User: My target is YoeB, a putative mRNA interferase from Bacteroidota, and my binder is a nanobody, numbered sequentially along its chain.

Target: MEVVYKEKALKDLLYWKKSGDLNAQHKISKLVYDIQLHPKTGLGKPEELKYELSGLWSRKIDKKNRLIYEIHKDCIHILSMLGHYSDK

Starting binder: QVQLQESGGGLVQAGGSLRLSCAAAGRIDSKYSMGWFRQAPGKEREFVGTMYLSSGRTYYADSVKGRFIISRDNAKNTVYLQMNSLKPEDTAVYYCAALRITIPILDVEYYWGQGTQVTVSS

Folding the sequences together gives this model.
Amino acid sequence: MEVVYKEKALKDLLYWKKSGDLNAQHKISKLVYDIQLHPKTGLGKPEELKYELSGLWSRKIDKKNRLIYEIHKDCIHILSMLGHYSDK
Amino acid sequence: QVQLQESGGGLVQAGGSLRLSCAAAGRIDSKYSMGWFRQAPGKEREFVGTMYLSSGRTYYADSVKGRFIISRDNAKNTVYLQMNSLKPEDTAVYYCAALRITIPILDVEYYWGQGTQVTVSS
Repeated sequence: MEVVYKEKALKDLLYWKKSGDLNAQHKISKLVYDIQLHPKTGLGKPEELKYELSGLWSRKIDKKNRLIYEIHKDCIHILSMLGHYSDK
Repeated sequence: QVQLQESGGGLVQAGGSLRLSCAAAGRIDSKYSMGWFRQAPGKEREFVGTMYLSSGRTYYADSVKGRFIISRDNAKNTVYLQMNSLKPEDTAVYYCAALRITIPILDVEYYWGQGTQVTVSS
């Protein structure tokens, strides 16, 4: 499945690249690849989100950060990869 | 380095059509995707659609599926956004984007055009 990055996700990718945090960068790379193969299962404790975030999915990058995505018929939309949705 | 130039924006009545062009200058290979985002006043810039240059496959936001069509001219570094059945809610500044993202080795290049205004009157 192809991946579409929304603008927040593009900004977050640039953040991670500039941060020099190689562990997070490698984790993000593995998560994106894993999502493309099996969007609902696998690495990073996949979780379908509820309430106002219903329809979105989460994968764990590290303690403070999640990769948030949306599963579409032909592709994956990545919405963000910086911060935690429960910290609203 | 990549430079993007949009054209074709303007004023159009609801139900009408408009075709945007995005000419790319500089080094673009088949690993890029080229596509469109839009930003209405007071809103965040949102995804409209994209084309993967390696395959020619296109992907669209649900709000524009079936109405907007991305195509390219193989003889030019140009992609088009054909916008049909336009609605007032399509009013926005439309931005061309070129993205090259390599995931196994997180490498991110993205470029934006200047934007072109599209106004759909009721």

What is the site like?

Advisor: It spans the target's N-terminal stretch, including Glu2 and Val4, and helices bearing Glu7, Leu10, Leu13, Leu14 and Ser29. The binder's CDR2 meets the former, while CDR3 and part of the framework cover the helices. Every structure and binding effect here is computed, not measured.

User: The binder's Leu106, in CDR3, touches target Leu13 and Gln25. Would you expect phenylalanine in its place to destabilise the complex?

Advisor: No, the complex is likely stabilised, and this mutant becomes the working design. The ring keeps both contacts and adds target Trp16, Lys17 and Ile28, probably filling the surface between the helices better.

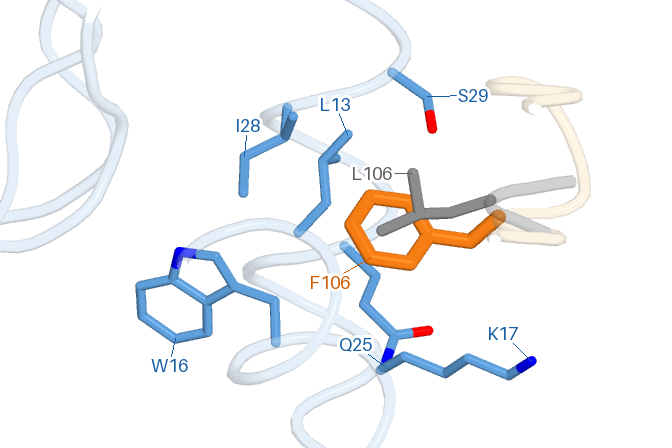
Phenylalanine in place of Leu106 near target Leu13, Trp16 and Ile28, with the old side chain gray, the new one orange and target residues blue. Dashes in these pictures mark polar contacts in a single prediction; the description keeps to bonds found in a majority of the models.

User: Suppose I put lysine in place of CDR3's Tyr110, which rests on target Leu10 and Leu14. What happens to binding?

Advisor: Predicted binding drops sharply, so Tyr110 stays. The mutant has no reliable placement on the target, plausibly because a charged side chain suits those leucines poorly.

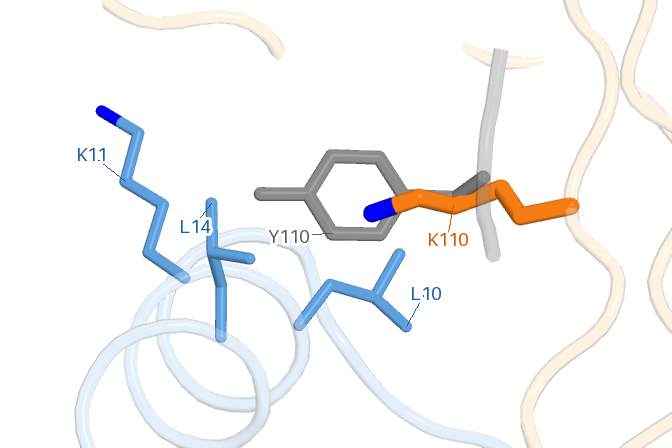
Lysine in place of Tyr110, with target Leu10, Lys11 and Leu14.

User: Tyr59, in CDR2, lies against target Glu2, Val4, Asp74 and Cys75. Which way does affinity move with glutamine there?

Advisor: Downward, in the prediction, so tyrosine remains. Glutamine hydrogen-bonds to the backbone of target Tyr5, but the binder shifts and its Arg45 loses a salt bridge to target Glu7. The ring may help hold the original orientation.

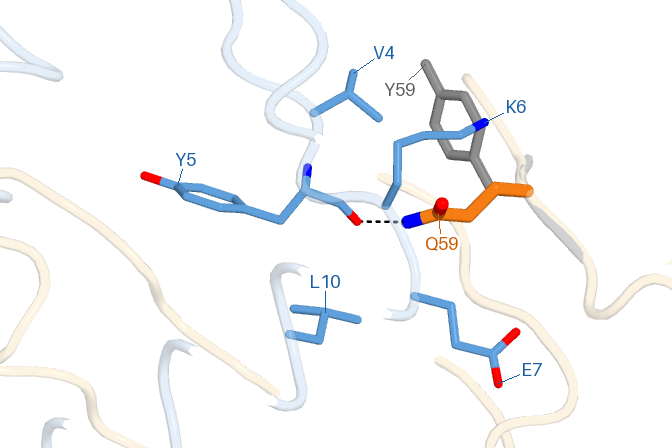
Glutamine in place of Tyr59, with target Val4, Tyr5 and Lys6.

User: CDR3's Ile101 touches target Tyr5 and Leu13. Does tyrosine in its place give better affinity than the working design has?

Advisor: No, predicted affinity is about equal, and isoleucine stays. The tyrosine still meets target Tyr5 and hydrogen-bonds to the Val3 backbone, but leaves Leu13. Other CDR3 contacts rearrange, so gains and losses may cancel.

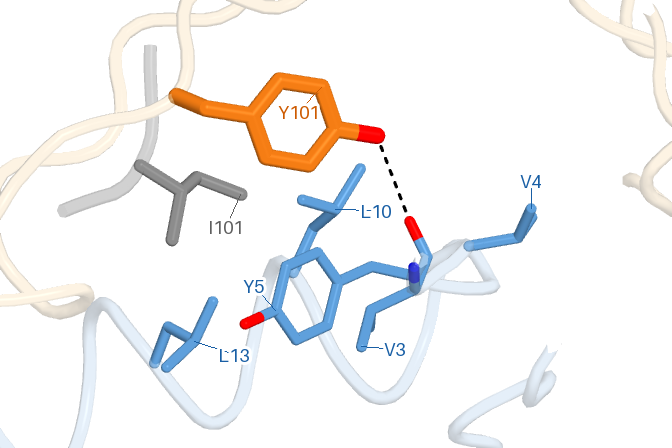
Tyrosine in place of Ile101, with target Val3, Tyr5 and Leu13.

User: CDR2's Tyr52 leans on target Glu2 and hydrogen-bonds to the Val3 backbone. Would phenylalanine there destabilise the complex?

Advisor: No, it likely stabilises it, and Phe52 joins the working design. The hydrogen bond goes, but the ring contacts both Glu2 and Val4 of the target. Nonpolar packing seems worth more here than the hydroxyl.

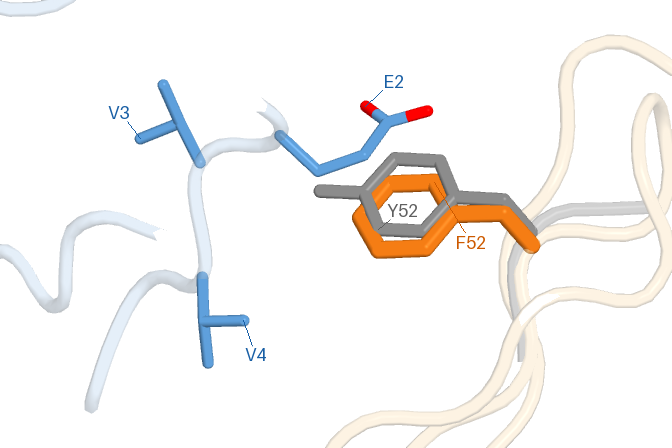
Phenylalanine in place of Tyr52, with target Glu2, Val3 and Val4.

User: What happens to binding with arginine in place of Leu99 and lysine in place of Tyr110 together? Both original residues touch target Leu10, and Tyr110 also reaches Leu14.

Advisor: Predicted binding falls steeply, with no dependable bound arrangement, so neither change is kept. Burying charge against leucines is a likely cause, but Lys110 alone is already that damaging, so arginine's share is unknown.

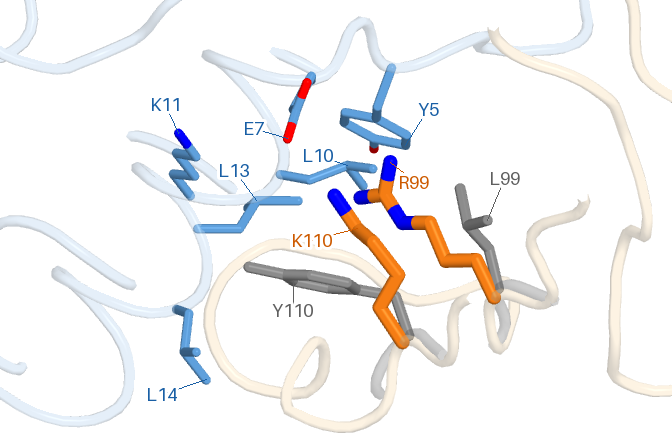
Arginine in place of Leu99 and lysine in place of Tyr110, with target Leu10, Leu13 and Leu14.

User: Which direction does affinity take with asparagine in place of Phe52, the ring on target Glu2 and Val4?

Advisor: It is predicted to go down, so Phe52 stays. Asparagine makes no consistent contact with the target, probably being too small and polar to replace the ring's packing.

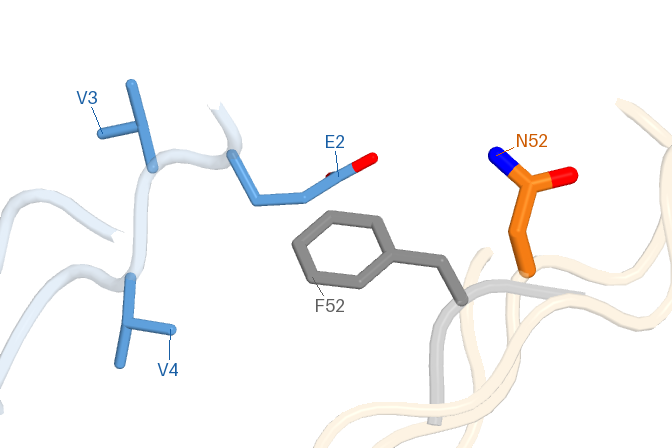
Asparagine in place of Phe52, with target Glu2, Val3 and Val4.

User: Does isoleucine in place of Tyr110, over target Leu10 and Leu14, beat the working design's affinity?

Advisor: Yes, predicted affinity is better, and Ile110 is carried forward. It touches the same leucines, while binder Phe37 gains target Leu10 and binder Arg57 gains Glu2. A compact, branched hydrophobe may let the surfaces settle closer.

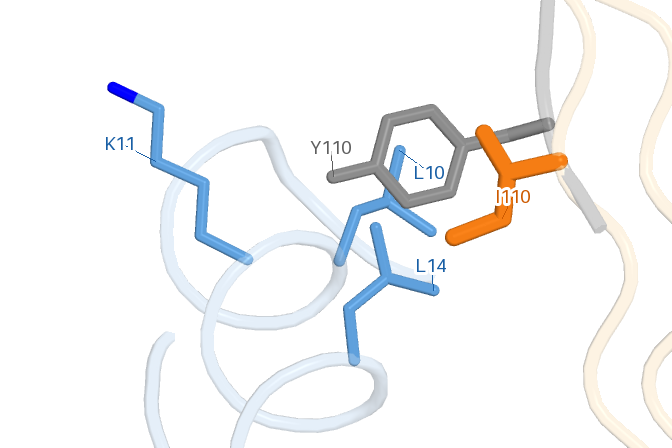
Isoleucine in place of Tyr110, with target Leu10 and Leu14.

User: Would proline in place of Ile110, on those same leucines, destabilise the complex?

Advisor: Yes, the complex is likely destabilised, so isoleucine remains. Proline holds no lasting target contact, and binder Leu99 loses target Leu10. Its short reach and constrained backbone probably disturb CDR3's fit.

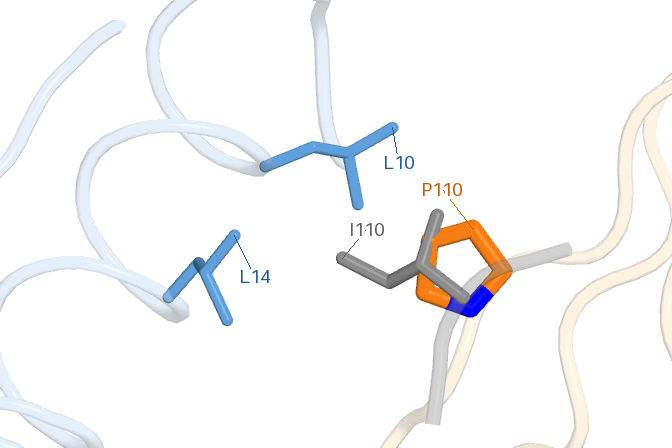
Proline in place of Ile110, with target Leu10 and Leu14.

User: Phe52 now rests on target Glu2. Say I introduce arginine there: what happens to binding?

Advisor: Computed binding decreases greatly, and the change is dropped. Arginine forms a salt bridge with Glu2, but the binder's Ser55 and Tyr59 lose their hydrogen bonds to it, and Arg57 loses contact too. One charge pair apparently cannot replace the ring and that network.

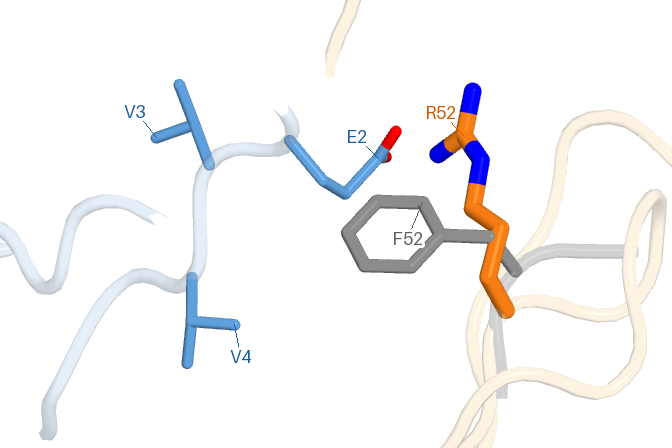
Arginine in place of Phe52, with target Glu2, Val3 and Val4.

User: With Ile110 now present, which way does affinity move for asparagine in place of Phe52, beside target Glu2?

Advisor: Far downward, by prediction, so Phe52 stays. This time asparagine touches and hydrogen-bonds to Glu2, though binder Arg57 loses it. Again, a polar contact seems a poor substitute for the ring.

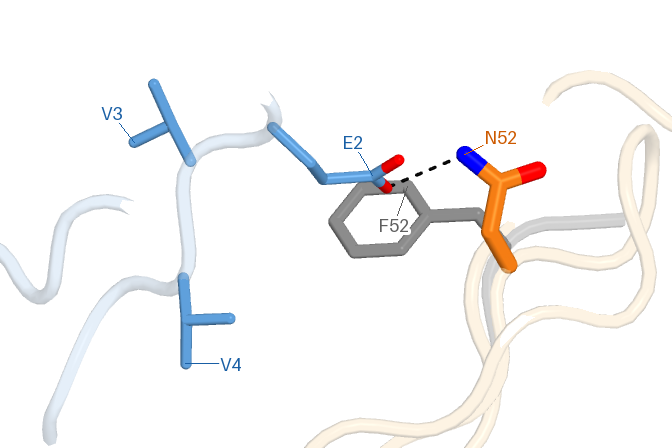
Asparagine in place of Phe52 in the Ile110 design, with target Glu2 and Val4.

User: CDR2's Thr50 only grazes target Val4. Does leucine in its place improve on the working design?

Advisor: No, predicted affinity is about equal, and threonine is retained. Leucine also just brushes Val4, so its extra bulk probably finds little to bury.

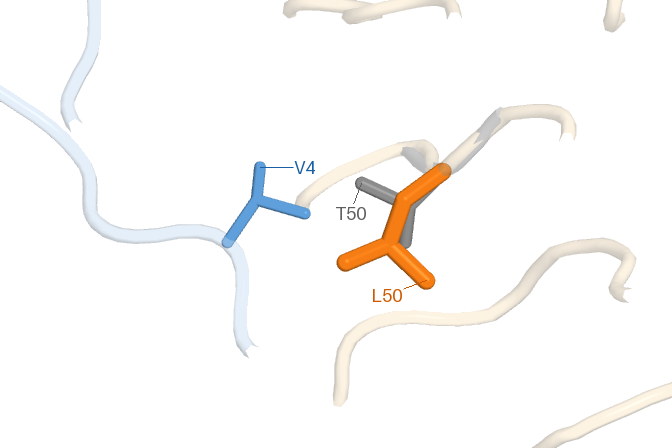
Leucine in place of Thr50, with target Val4.

User: Tyr59 now hydrogen-bonds to target Glu2, besides touching Val4, Asp74 and Cys75. Would asparagine there destabilise the complex?

Advisor: No, stability likely stays about the same, and Tyr59 is kept. The binder shifts, and asparagine contacts target Val4 and hydrogen-bonds to Lys6 and the Tyr5 backbone. These may offset the loss of binder Arg45's salt bridge, which glutamine also breaks, though the contacts don't clearly explain why the two amides fare differently.

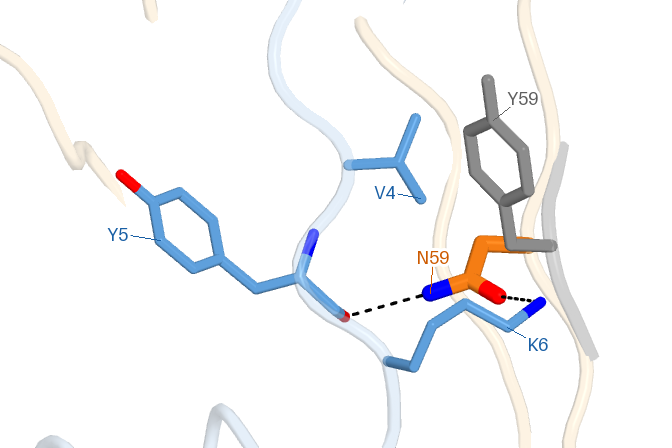
Asparagine in place of Tyr59, with target Val4, Tyr5 and Lys6.

User: Phe106 covers target Leu13, Trp16, Lys17, Gln25 and Ile28. What happens to binding with tyrosine in its place?

Advisor: Predicted binding stays about level, so phenylalanine remains. Tyrosine only skims target Lys17, but binder Ile105 moves onto Leu13 and Gln25. The loop seems to compensate by repacking.

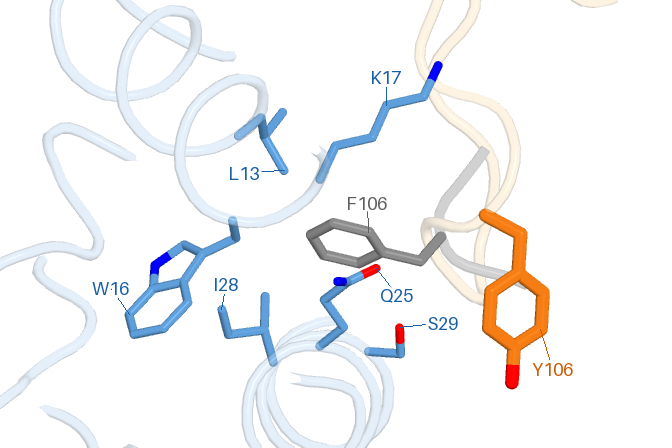
Tyrosine in place of Phe106, with target Leu13, Lys17 and Gln25.

User: Where does affinity go with tyrosine in place of Ser55, which hydrogen-bonds to target Glu2, plus arginine in place of Phe106, on the patch around target Trp16?

Advisor: Downward, as modelled, and both changes are discarded. Tyr55 hardly meets target Glu2, binder Tyr59 loses its hydrogen bond there, and Arg106 only grazes target Lys17 and Gln25. Binder Ile105 again moves in, but either change, or both, could explain the decline.

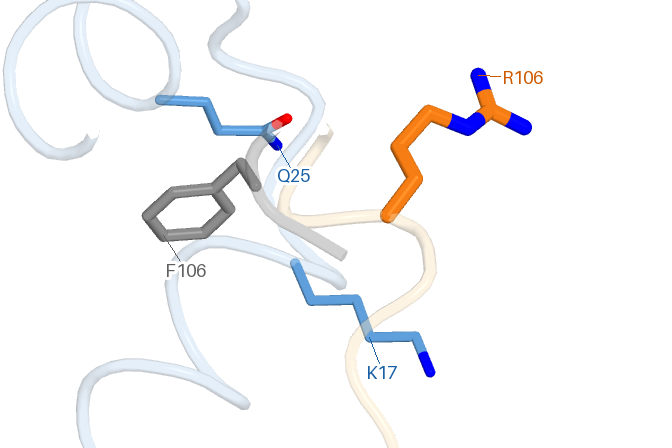
Arginine in place of Phe106, with target Lys17 and Gln25.

User: In CDR3, Ile103 touches target Ser29 and Val32, and Val108 touches Leu13. Do methionine in place of Ile103 and isoleucine in place of Val108 together give better affinity?

Advisor: Yes, predicted affinity is better, and both enter the working design. Met103 keeps the same partners, while Ile108 extends from target Leu13 to Leu14 and Lys17. Binder Arg57 loses target Glu2. Wider nonpolar coverage may explain the gain, but neither change can be credited alone.

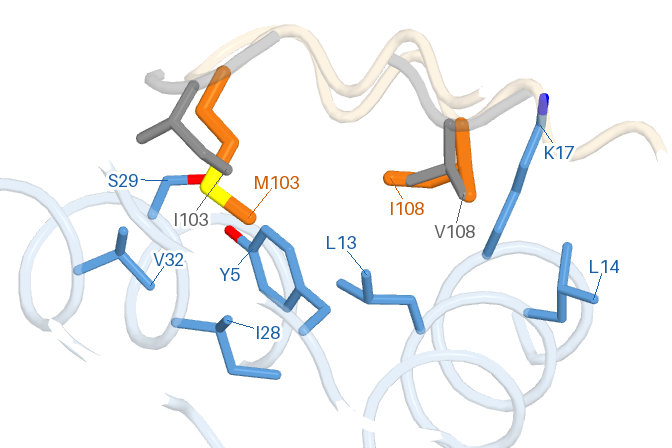
Methionine in place of Ile103 and isoleucine in place of Val108, with target Leu13, Leu14, Lys17, Ser29 and Val32.

User: Which design is best overall, and what does this target want?

Advisor: The best carries Phe52, Met103, Phe106, Ile108 and Ile110. It is predicted to bind far better than the start, with a confidently modelled interface.

Its sequence: QVQLQESGGGLVQAGGSLRLSCAAAGRIDSKYSMGWFRQAPGKEREFVGTMFLSSGRTYYADSVKGRFIISRDNAKNTVYLQMNSLKPEDTAVYYCAALRITMPIFDIEIYWGQGTQVTVSS

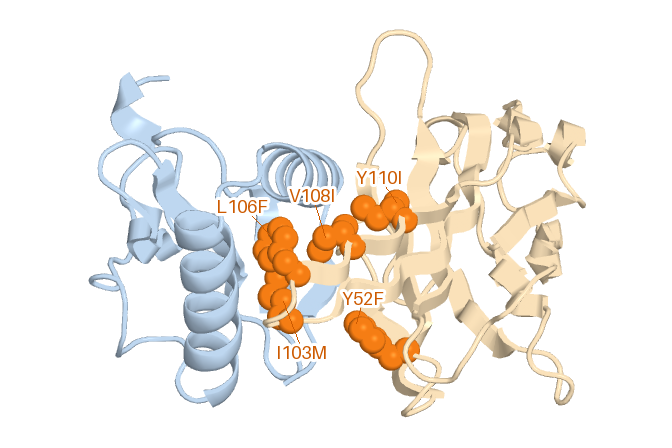
The final complex, with the target pale blue, the binder pale orange and the changed side chains as orange spheres.

The predictions favor nonpolar coverage of the target's helices. The binder's Leu99, Ile101, Ile108 and Ile110, with framework Phe37 and Trp112, cover target Leu10, Leu13 and Leu14. Phe106 fills the patch around target Trp16 and Ile28, and Met103 reaches Ser29 and Val32.

At target Glu2 and Val4, they favor phenylalanine at binder position 52, with Ser55 and Tyr59 supplying hydrogen bonds to Glu2. Salt bridges flank the nonpolar core, from binder Arg45 to target Glu7 and from binder Asp107 to target Lys17.

They disfavor lysine or proline at binder position 110, asparagine or arginine at 52, and glutamine at 59. Here a new hydrogen bond or salt bridge is not predicted to help when it comes at the cost of well-fitted packing.